# Editing an antibody Fv against a restriction endonuclease

The target is a restriction endonuclease from unclassified Eubacteriales, or possibly one domain of it.

Target sequence: MDGREFERFCAMLLQKNGFTKVQLTQASGDQGVDILAEKGGVQYAIQCKCYSSDLGNTPVQEVNAGRMIYGRHVGVVMTNRYFTRGAKEAAAQTNVLLWDRDTMKDFMRNI

Starting Fv, numbered sequentially along each chain: VH: EVQLQQSGPELVKPGASVKMSCKASGYTITDNYSHWVKQKPGQGLEWIGYINLDNGNTKYNEKFKGKATLTSDKSSSTAYMELSSLTSEDSAVYYCARGYDFEYWGQGTLVTVSA VL: DIVMTQSPATLSVTPGDRVSLSCRASQSIFDFIHWYRQKSHESPRLLIKYADELESGIPSRFSGSGSGSDFTLSINSVEPEDVGVYYCQNRMQLPITFGSGTKLEIK

The two are predicted to dock like this:
């Protein structure tokens, strides 16, 4: 199964949605960041999660640390599921955006 | 509630063209994708393509490029499909489906190609 | 093109049975799969979106599960009105493709 396949799919979705300089990071040791991208002058560090259940706050903490290491303006957790209240609360206190299943459906409309 | 009305059955000769329509009515259409699907008698479903009525953008299944042409009239909420150079292989029911996720289906248009 | 393989081709059941219909994609489509039922002489009807989201107006006896490349449509107590052909559909990428269908019959 395929965190890496999901990361490639997300990268393609971003490209179809006006993001530029979309780059996959290395498959291992990537500091909690799977994709680097830019849009409208904003630099993003994105972690992609393909899970069967809702995501808690751990990915938020990971990508926030990773965005700082990659020198990016904003961290993102991108998933095919939803986020718990704890994840939403953690994101609200950081420069991390949560792109859930509904956001992915919106991106899919540009394929 | 959304209702889709497709144009009536067509009996046509080989080599001719046919243009069929799919008109949507109803208060809640917020999603202006119209898909087209072919079903030969006793067989499964084959996606032809879609048109977005808001901007006219189309996508085609490669198998139907050169065979099918999708157009639309946004003001009447009507999608059109034209099939060209008809052969007996084109005899089928053609469905329209509205909404990005195929939420609404028309009743189908029967096309029969007969010498 | 993503090939959607459905099994069994035909399933004969008694009303009240719990049934499961299988669909396998030729590559991962994550959870971007829809399910339809087509009754005789009718248009297809959307039952389930995105693997497990029940469409509005569809009875709760229908459910979907799976992710990746293996998916299941379940009916927890089949009713006579459920007779028809069930299709799965790839919604991850173009071209949009359907499975060959599973025909559900009542004994």
């Amino acid at each position: 199964m395929d965190g890496r396949e999901f990361e490639r799919f997300c990268a393609m979705l971003l490209q179809k949605n006006g993001f530029t300089k979309v780059q996959l990071t290395q498959a291992s040791g990537d500091q909690g960041v799977d994709i680097l991208a830019e849009k409208g002058g904003v630099q993003y560090a994105i972690q992609c999660k393909c899970y069967s259940s809702d995501l808690g706050n751990t990915p938020v903490q990971e990508v926030n640390a990773g965005r700082m290491i990659y020198g990016r303006h904003v961290g993102v957790v991108m998933t095919n599921r939803y986020f718990t209240r704890g994840a939403k609360e953690a994101a609200a206190q950081t420069n991390v955006l949560l792109w859930d299943r509904d956001t992915m459906k919106d991106f899919m409309r540009n394929i | 509630e959304v209702q889709l009305q497709q144009s009536g059955p067509e009996l046509v000769k080989p080599g001719a063209s046919v243009k069929m329509s799919c008109k949507a009515s109803g208060y809640t259409i917020t999603d202006n994708y119209s898909h087209w699907v072919k079903q030969k008698p006793g067989q499964g479903l084959e996606w032809i393509g879609y048109i977005n009525l808001d901007n006219g953008n189309t996508k085609y299944n490669e198998k139907f490029k050169g065979k099918a042409t999708l157009t639309s009239d946004k003001s009447s909420s009507t999608a059109y499909m034209e099939l060209s150079s008809l052969t007996s292989e084109d005899s089928a029911v053609y469905y329209c489906a509205r909404g990005y996720d195929f939420e609404y289906w028309g009743q189908g248009t029967l096309v029969t190609v007969s010498a | 093109d993503i090939v959607m393989t459905q099994s069994p081709a035909t399933l004969s059941v008694t009303p009240g049975d719990r049934v499961s219909l299988s669909c396998r994609a030729s590559q991962s489509i994550f959870d971007f799969i829809h399910w339809y039922r087509q009754k005789s002489h009718e248009s297809p009807r959307l039952l389930i979106k995105y693997a497990d989201e029940l469409e509005s107006g569809i009875p709760s006896r229908f459910s979907g599960s799976g992710s990746g490349s293996d998916f299941t449509l379940s009916i927890n107590s089949v009713e006579p009105e459920d007779v028809g052909v069930y299709y799965c559909q790839n919604r991850m990428q173009l071209p949009i493709t359907f499975g060959s269908g599973t025909k559900l019959e009542i004994k």

All structures and binding outcomes here are computed, not measured.

## The heavy chain at target M108 and R109

Does heavy Y33E+Y100W improve affinity? Heavy Y33 hydrogen-bonds to the backbone of target R109, while heavy Y100 bonds to the backbone of target M108 and rests against R109.

No, predicted affinity drops sharply, and the starting Fv remains the parent sequence, the one on which edits are made. The variant cannot be placed reliably on the target, so neither edit can be singled out.

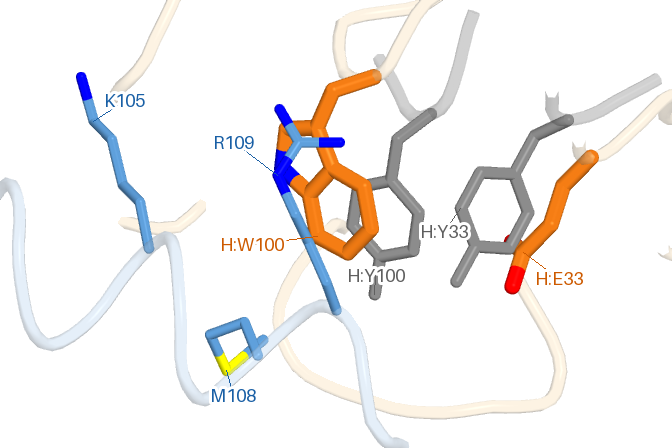
Heavy Y33E+Y100W is laid onto the parent's pose near target K105, M108 and R109, with old side chains gray, new ones orange and target residues blue. Only one of the repeated predictions is pictured each time, with dashes for its possible hydrogen bonds; the discussion ignores those that don't recur across predictions.

How does heavy N32K+Y100Q + light L94S compare with the parent sequence? Heavy Y100 meets target M108 and R109, heavy N32 has no lasting contact, and light L94 grazes target I111.

It probably underperforms by a wide margin. Heavy Q100 lies against target K105 and R109 and hydrogen-bonds to the latter, light S94 bonds to the backbone of target I111, and heavy K32 stays unengaged. Heavy Y33 and Y50 lose their bonds to the target backbone, which may outweigh these gains.

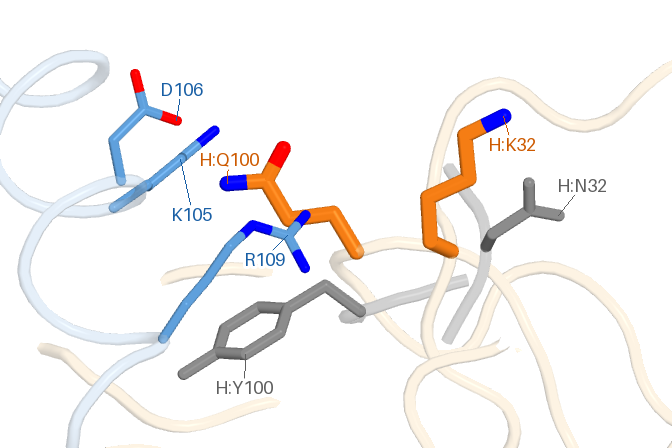
Heavy N32K+Y100Q appears near target K105, D106 and R109, with the old binder laid onto the new pose.

What does heavy Y33E alone do to the interaction, replacing the tyrosine that bonds to the backbone of target R109?

It is predicted to loosen the interaction greatly. No dependable binding arrangement emerges, which suggests that a nearby arginine is not enough to make glutamate suit this position.

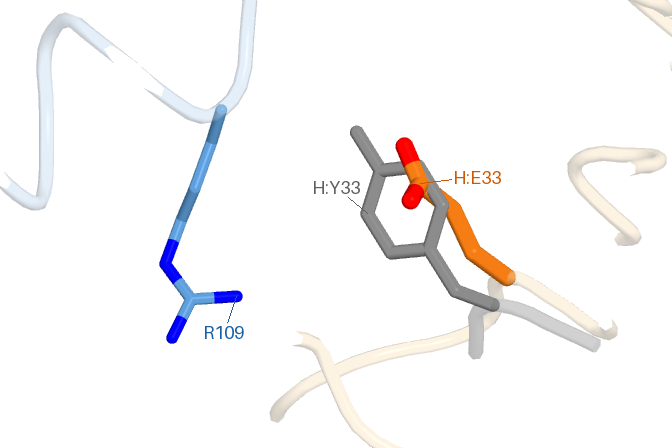
Heavy Y33E is laid onto the parent's pose beside target R109.

## Light-chain loops and the aromatic contacts of both chains

Does light S28N+D52Y improve affinity? Light S28 only brushes target E5, and light D52 forms salt bridges with target R81 and R101.

Yes, predicted affinity improves, and both edits enter the parent sequence. Light N28 hydrogen-bonds to target E5, while light Y52 hydrogen-bonds to target R81 and lies against R101. The amide's longer reach or the ring's broad surface could explain the gain.

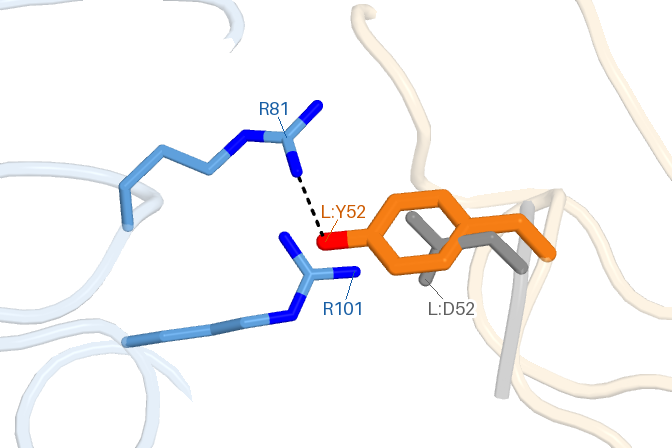
Light D52Y is shown with target R81 and R101.

How does light F30T compare with the parent sequence? Light F30 nestles against E5, F6 and F9 on a target helix.

It probably falls far short. Light T30 contacts target M1 instead, as light N28 now also does. Threonine is likely too small to cover the helix's aromatic patch.

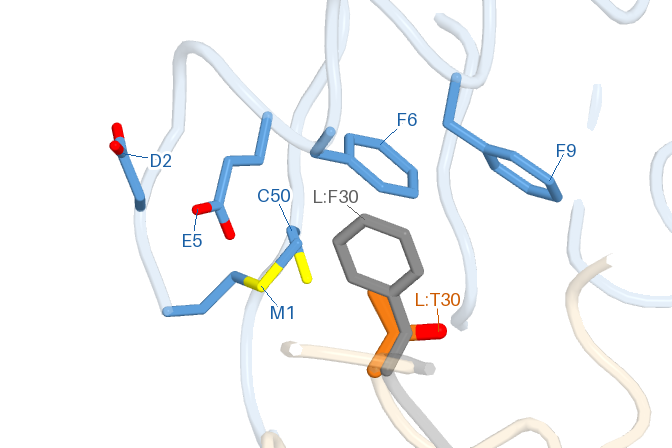
Light F30T is shown among target M1, E5, F6 and F9.

What does heavy Y50F+Y100K do to the interaction? Heavy Y50 now just skims target R109, while heavy Y100 rests on target M108 and R109 and bonds to the M108 backbone.

The modelled interaction loosens severely. Heavy K100 forms a salt bridge with target D106, and heavy F50 grazes target I111. The new charge pair may be poor compensation for the lost ring, though either edit could contribute.

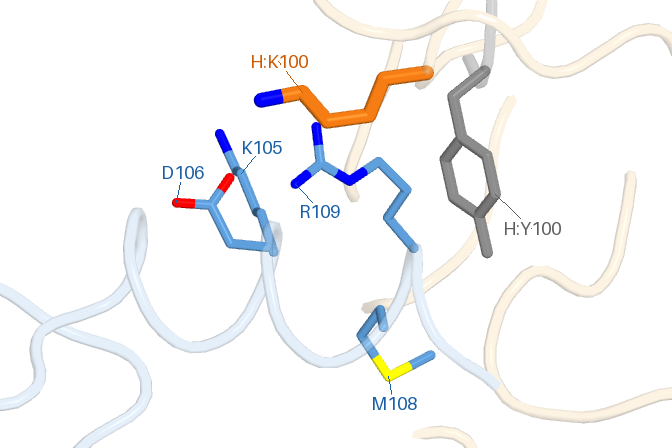
Heavy Y100K is shown with target K105, D106, M108 and R109.

Does heavy Y100F + light F30V+Y50H improve affinity? Heavy Y100 engages target M108 and R109, and light F30 covers target E5, F6 and F9. Light Y50 makes a backbone hydrogen bond to target R101 and leans on K105.

No, computed affinity drops steeply, and the variant finds no well-defined position. Removing a hydroxyl and shrinking two aromatic side chains may sacrifice too much, but their effects cannot be separated.

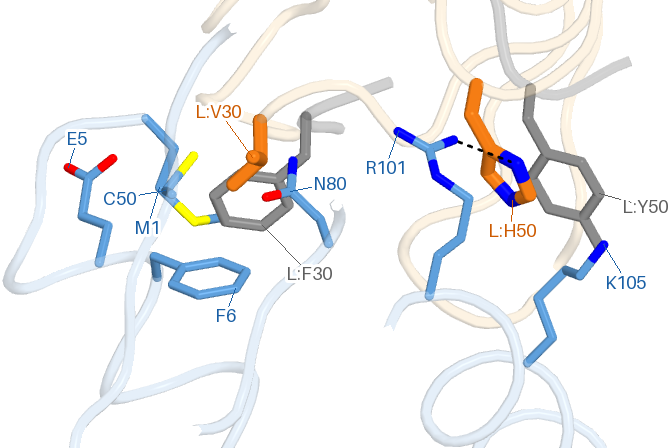
Light F30V+Y50H is shown with target residues including E5, F6, R101 and K105.

How does light F30Y compare with the parent sequence, adding a hydroxyl to the ring against target E5, F6 and F9?

It probably underperforms. Light Y30 contacts target M1, F6 and F9 and hydrogen-bonds to the E5 backbone. These contacts do not explain the loss, though partly burying a polar group may carry a cost.

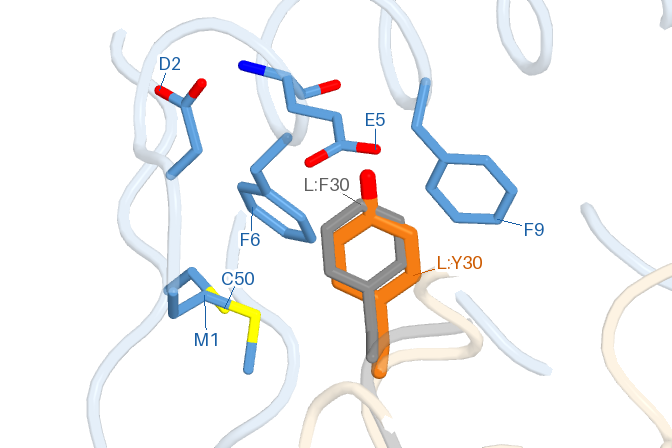
Light F30Y is shown among target M1, E5, F6 and F9.

What does light F30Y+E53G do to the interaction? Light F30 sits against target E5, F6 and F9, and light E53 forms salt bridges with target R101 and K105.

It is expected to loosen the interaction greatly, and the binding geometry is uncertain. Since light F30Y alone costs less, the acid at light 53 probably matters in this basic region of the target.

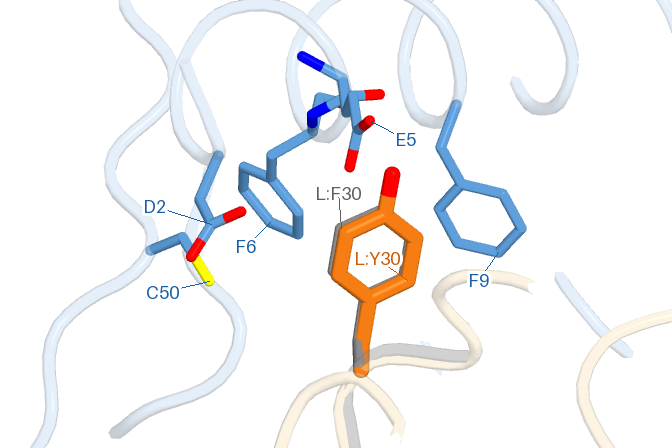
Light F30Y is laid onto the parent's pose near target E5, F6 and F9.

Does light Y50T improve affinity? Light Y50 lies along target K105 and makes a backbone hydrogen bond to target R101.

No, predicted affinity falls a long way, with no trustworthy placement on the target. A short, branched side chain probably cannot replace the ring's contact with the lysine.

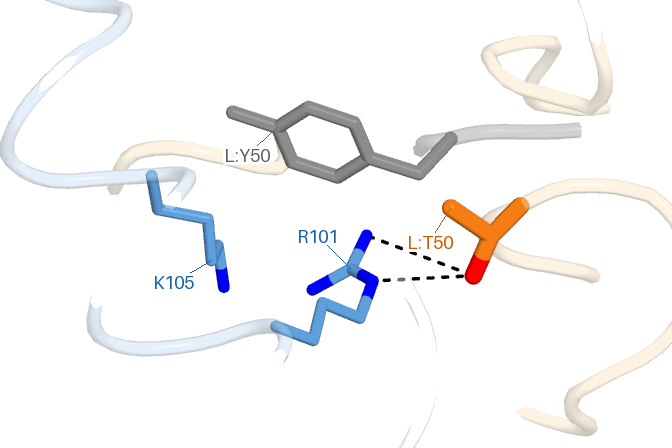
Light Y50T is shown with target R101 and K105.

## The target's C-terminal end and the flanking loops

How does heavy Y100W alone compare with the parent sequence? Heavy Y100 bonds to the backbone of target M108 and presses against M108 and R109.

It probably outperforms the parent sequence, and the edit is carried forward. Heavy W100 gives up the hydrogen bond but spreads across target M108, R109 and I111. The larger ring's nonpolar contact seems to be worth more than that bond.

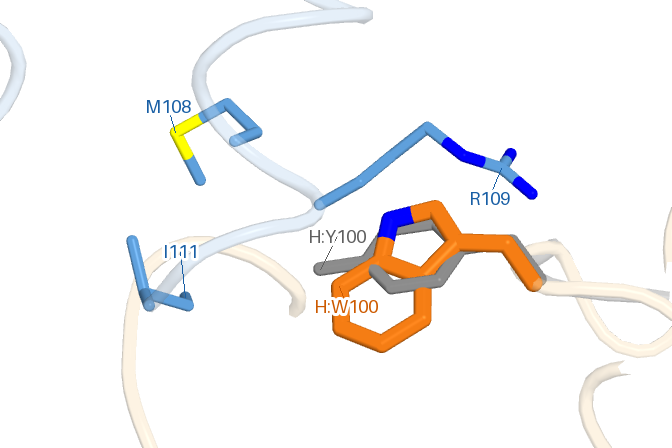
Heavy Y100W is shown with target M108, R109 and I111.

What does heavy Y33E+N57K + light N28S do to the interaction? Heavy Y33 rests on target R109 and bonds to its backbone, heavy N57 has no persistent contact, and light N28 touches and hydrogen-bonds to target E5.

The predicted interaction becomes much looser. Only glancing contacts remain at these positions: heavy E33 with target R109, heavy K57 with target N110, and light S28 with target E5. Losing hydrogen bonds from both chains is a plausible cause.

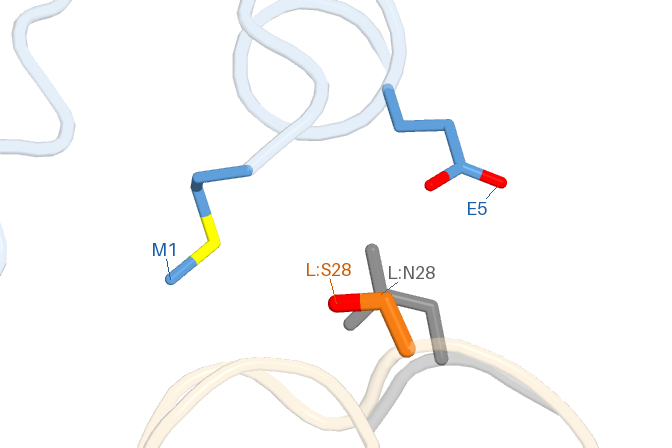
Light N28S is shown with target M1 and E5.

Does heavy Y33E improve affinity in the current parent sequence, where heavy Y33 lies against target R109 and bonds to its backbone?

No, computed affinity drops sharply. The Fv sits differently, and heavy E33 keeps no stable contact with the target. The tyrosine may help hold the parent's orientation.

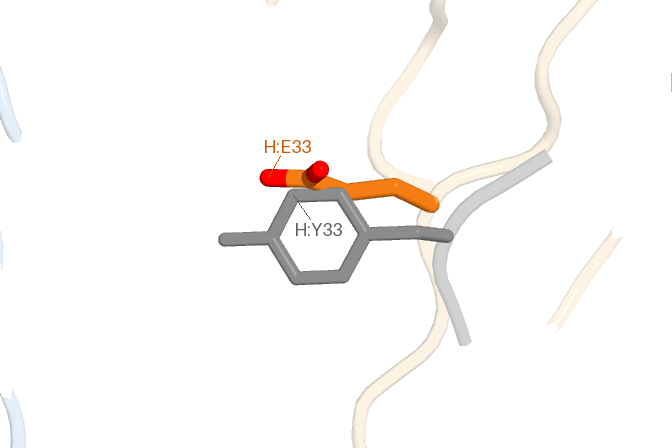
Heavy Y33E is shown with the old binder laid onto the new pose and no target residue near enough to draw.

How does light F30Y compare with the parent sequence now that heavy W100 is present? Light F30 still covers target E5, F6 and F9.

It probably underperforms again. Light Y30 bonds to the backbone of target F6 and contacts F6 and C50, leaving E5 and F9. The hydroxyl may draw the ring away from its preferred seat.

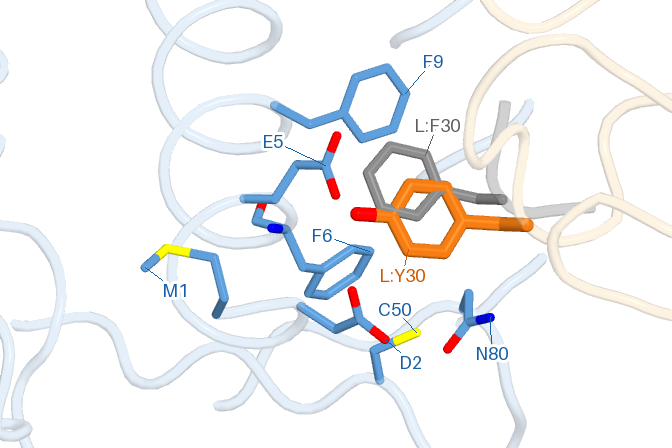
Light F30Y is shown among target E5, F6, F9 and C50.

What does light Y50K+L94K do to the interaction? Light Y50 engages target R101 and K105, while light L94 makes only faint contact with target I111.

It is predicted to loosen the interaction drastically, leaving no reliable bound structure. Lysine at light 50 may be repelled by the basic target residues, although light L94K could share the blame.

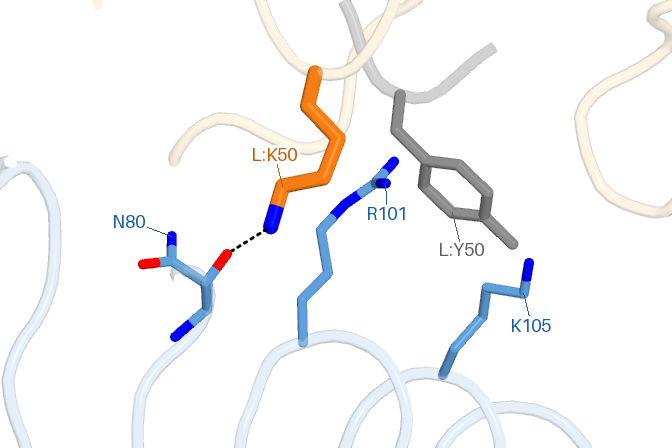
Light Y50K is shown with target N80, R101 and K105.

Does heavy Y33E+N57K + light M92K improve affinity? Heavy Y33 rests on target R109 and bonds to its backbone, heavy N57 is unengaged, and light M92 lies against target F9.

Yes, predicted affinity improves, and all three edits join the parent sequence. Heavy E33 forms a salt bridge with target R109, heavy K57 bonds to that residue's backbone, and light K92 still meets target F9. Target K105 gains salt bridges with heavy D31 and D101 and contact with heavy W100. Meanwhile, light Y50 loses target K105 and its backbone bond to R101, and light D31 loses its salt bridge with target R101.

The gain may come from this regrouping of charges. The same heavy edits fare badly alongside light N28S, so their value appears to depend on light K92, light N28 or both.

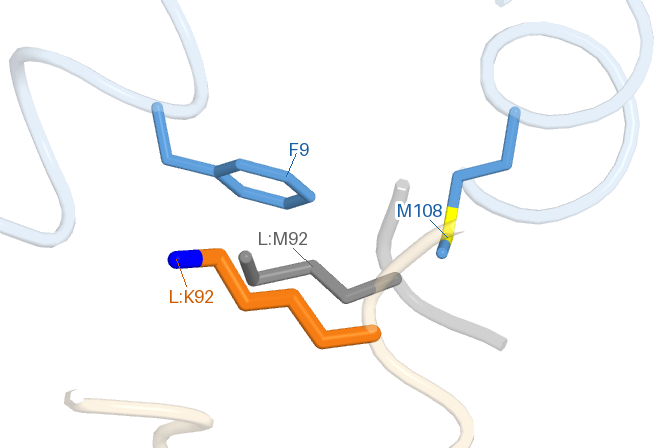
Light M92K is shown with target F9 and M108.

How does heavy E33D+K59A + light Y52L compare with the parent sequence? Heavy E33 pairs with target R109, heavy K59 brushes target R109 and I111, and light Y52 rests against target R81.

It probably does far worse. Heavy D33 keeps the salt bridge, heavy A59 has no lasting contact, and light L52 only skims target S52 and R81. Losing the ring against the arginine is one plausible cause, but no edit is isolated.

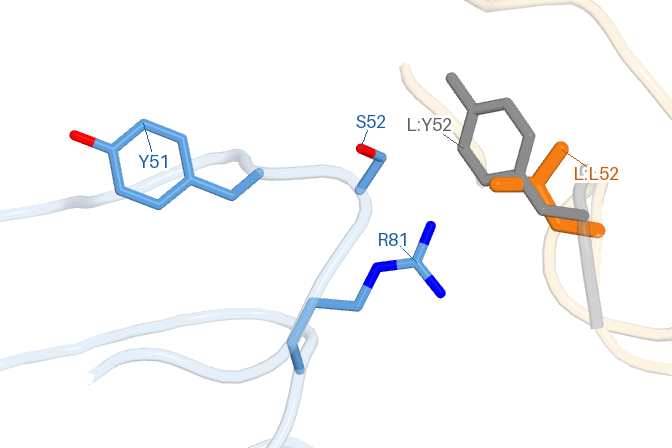
Light Y52L is shown with target Y51, S52 and R81.

## The whole interface

The best design carries heavy Y33E+N57K+Y100W + light S28N+D52Y+M92K. It is predicted to bind far better than the starting Fv, with a confidently modelled interface.

Its sequence: VH: EVQLQQSGPELVKPGASVKMSCKASGYTITDNESHWVKQKPGQGLEWIGYINLDNGKTKYNEKFKGKATLTSDKSSSTAYMELSSLTSEDSAVYYCARGWDFEYWGQGTLVTVSA VL: DIVMTQSPATLSVTPGDRVSLSCRASQNIFDFIHWYRQKSHESPRLLIKYAYELESGIPSRFSGSGSGSDFTLSINSVEPEDVGVYYCQNRKQLPITFGSGTKLEIK

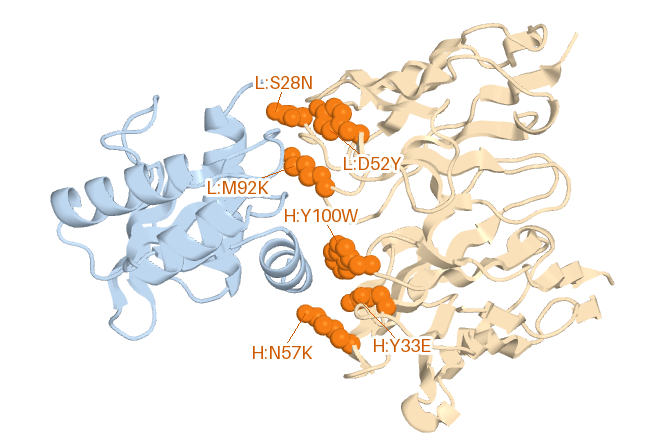
The whole complex shows the target in pale blue and the binder in pale orange, with side chains that differ from the start as orange spheres.

The predictions favor aromatic rings on the target's nonpolar patches. Phenylalanine at light 30 covers target E5, F6 and F9, with light F32 alongside on target F9 and M108. Tryptophan at heavy 100 spans target K105, M108 and R109. Tyrosines suit light 50, against target N80 and R101, and light 52, against target R81, though the latter is never tested alone.

Around these rings, the predictions favor acids facing the target's basic residues: heavy D31 and D101 at target K105, heavy D31 and E33 at target R109, light D31 and E53 at target R81, and light E53 at target R101. Hydrogen-bond donors at light 28 and heavy 57 reach target E5 and the R109 backbone, respectively.

They disfavor a small or hydroxyl-bearing side chain at light 30, loss of the ring at light 50 and probably loss of the acid at light 53. Every variant without a ring at heavy 100 also fares badly, though each carries other edits. Glutamate at heavy 33 is favored only in the design that also has heavy K57, light K92 and light N28; in every other setting tried, the predictions prefer the design with tyrosine there.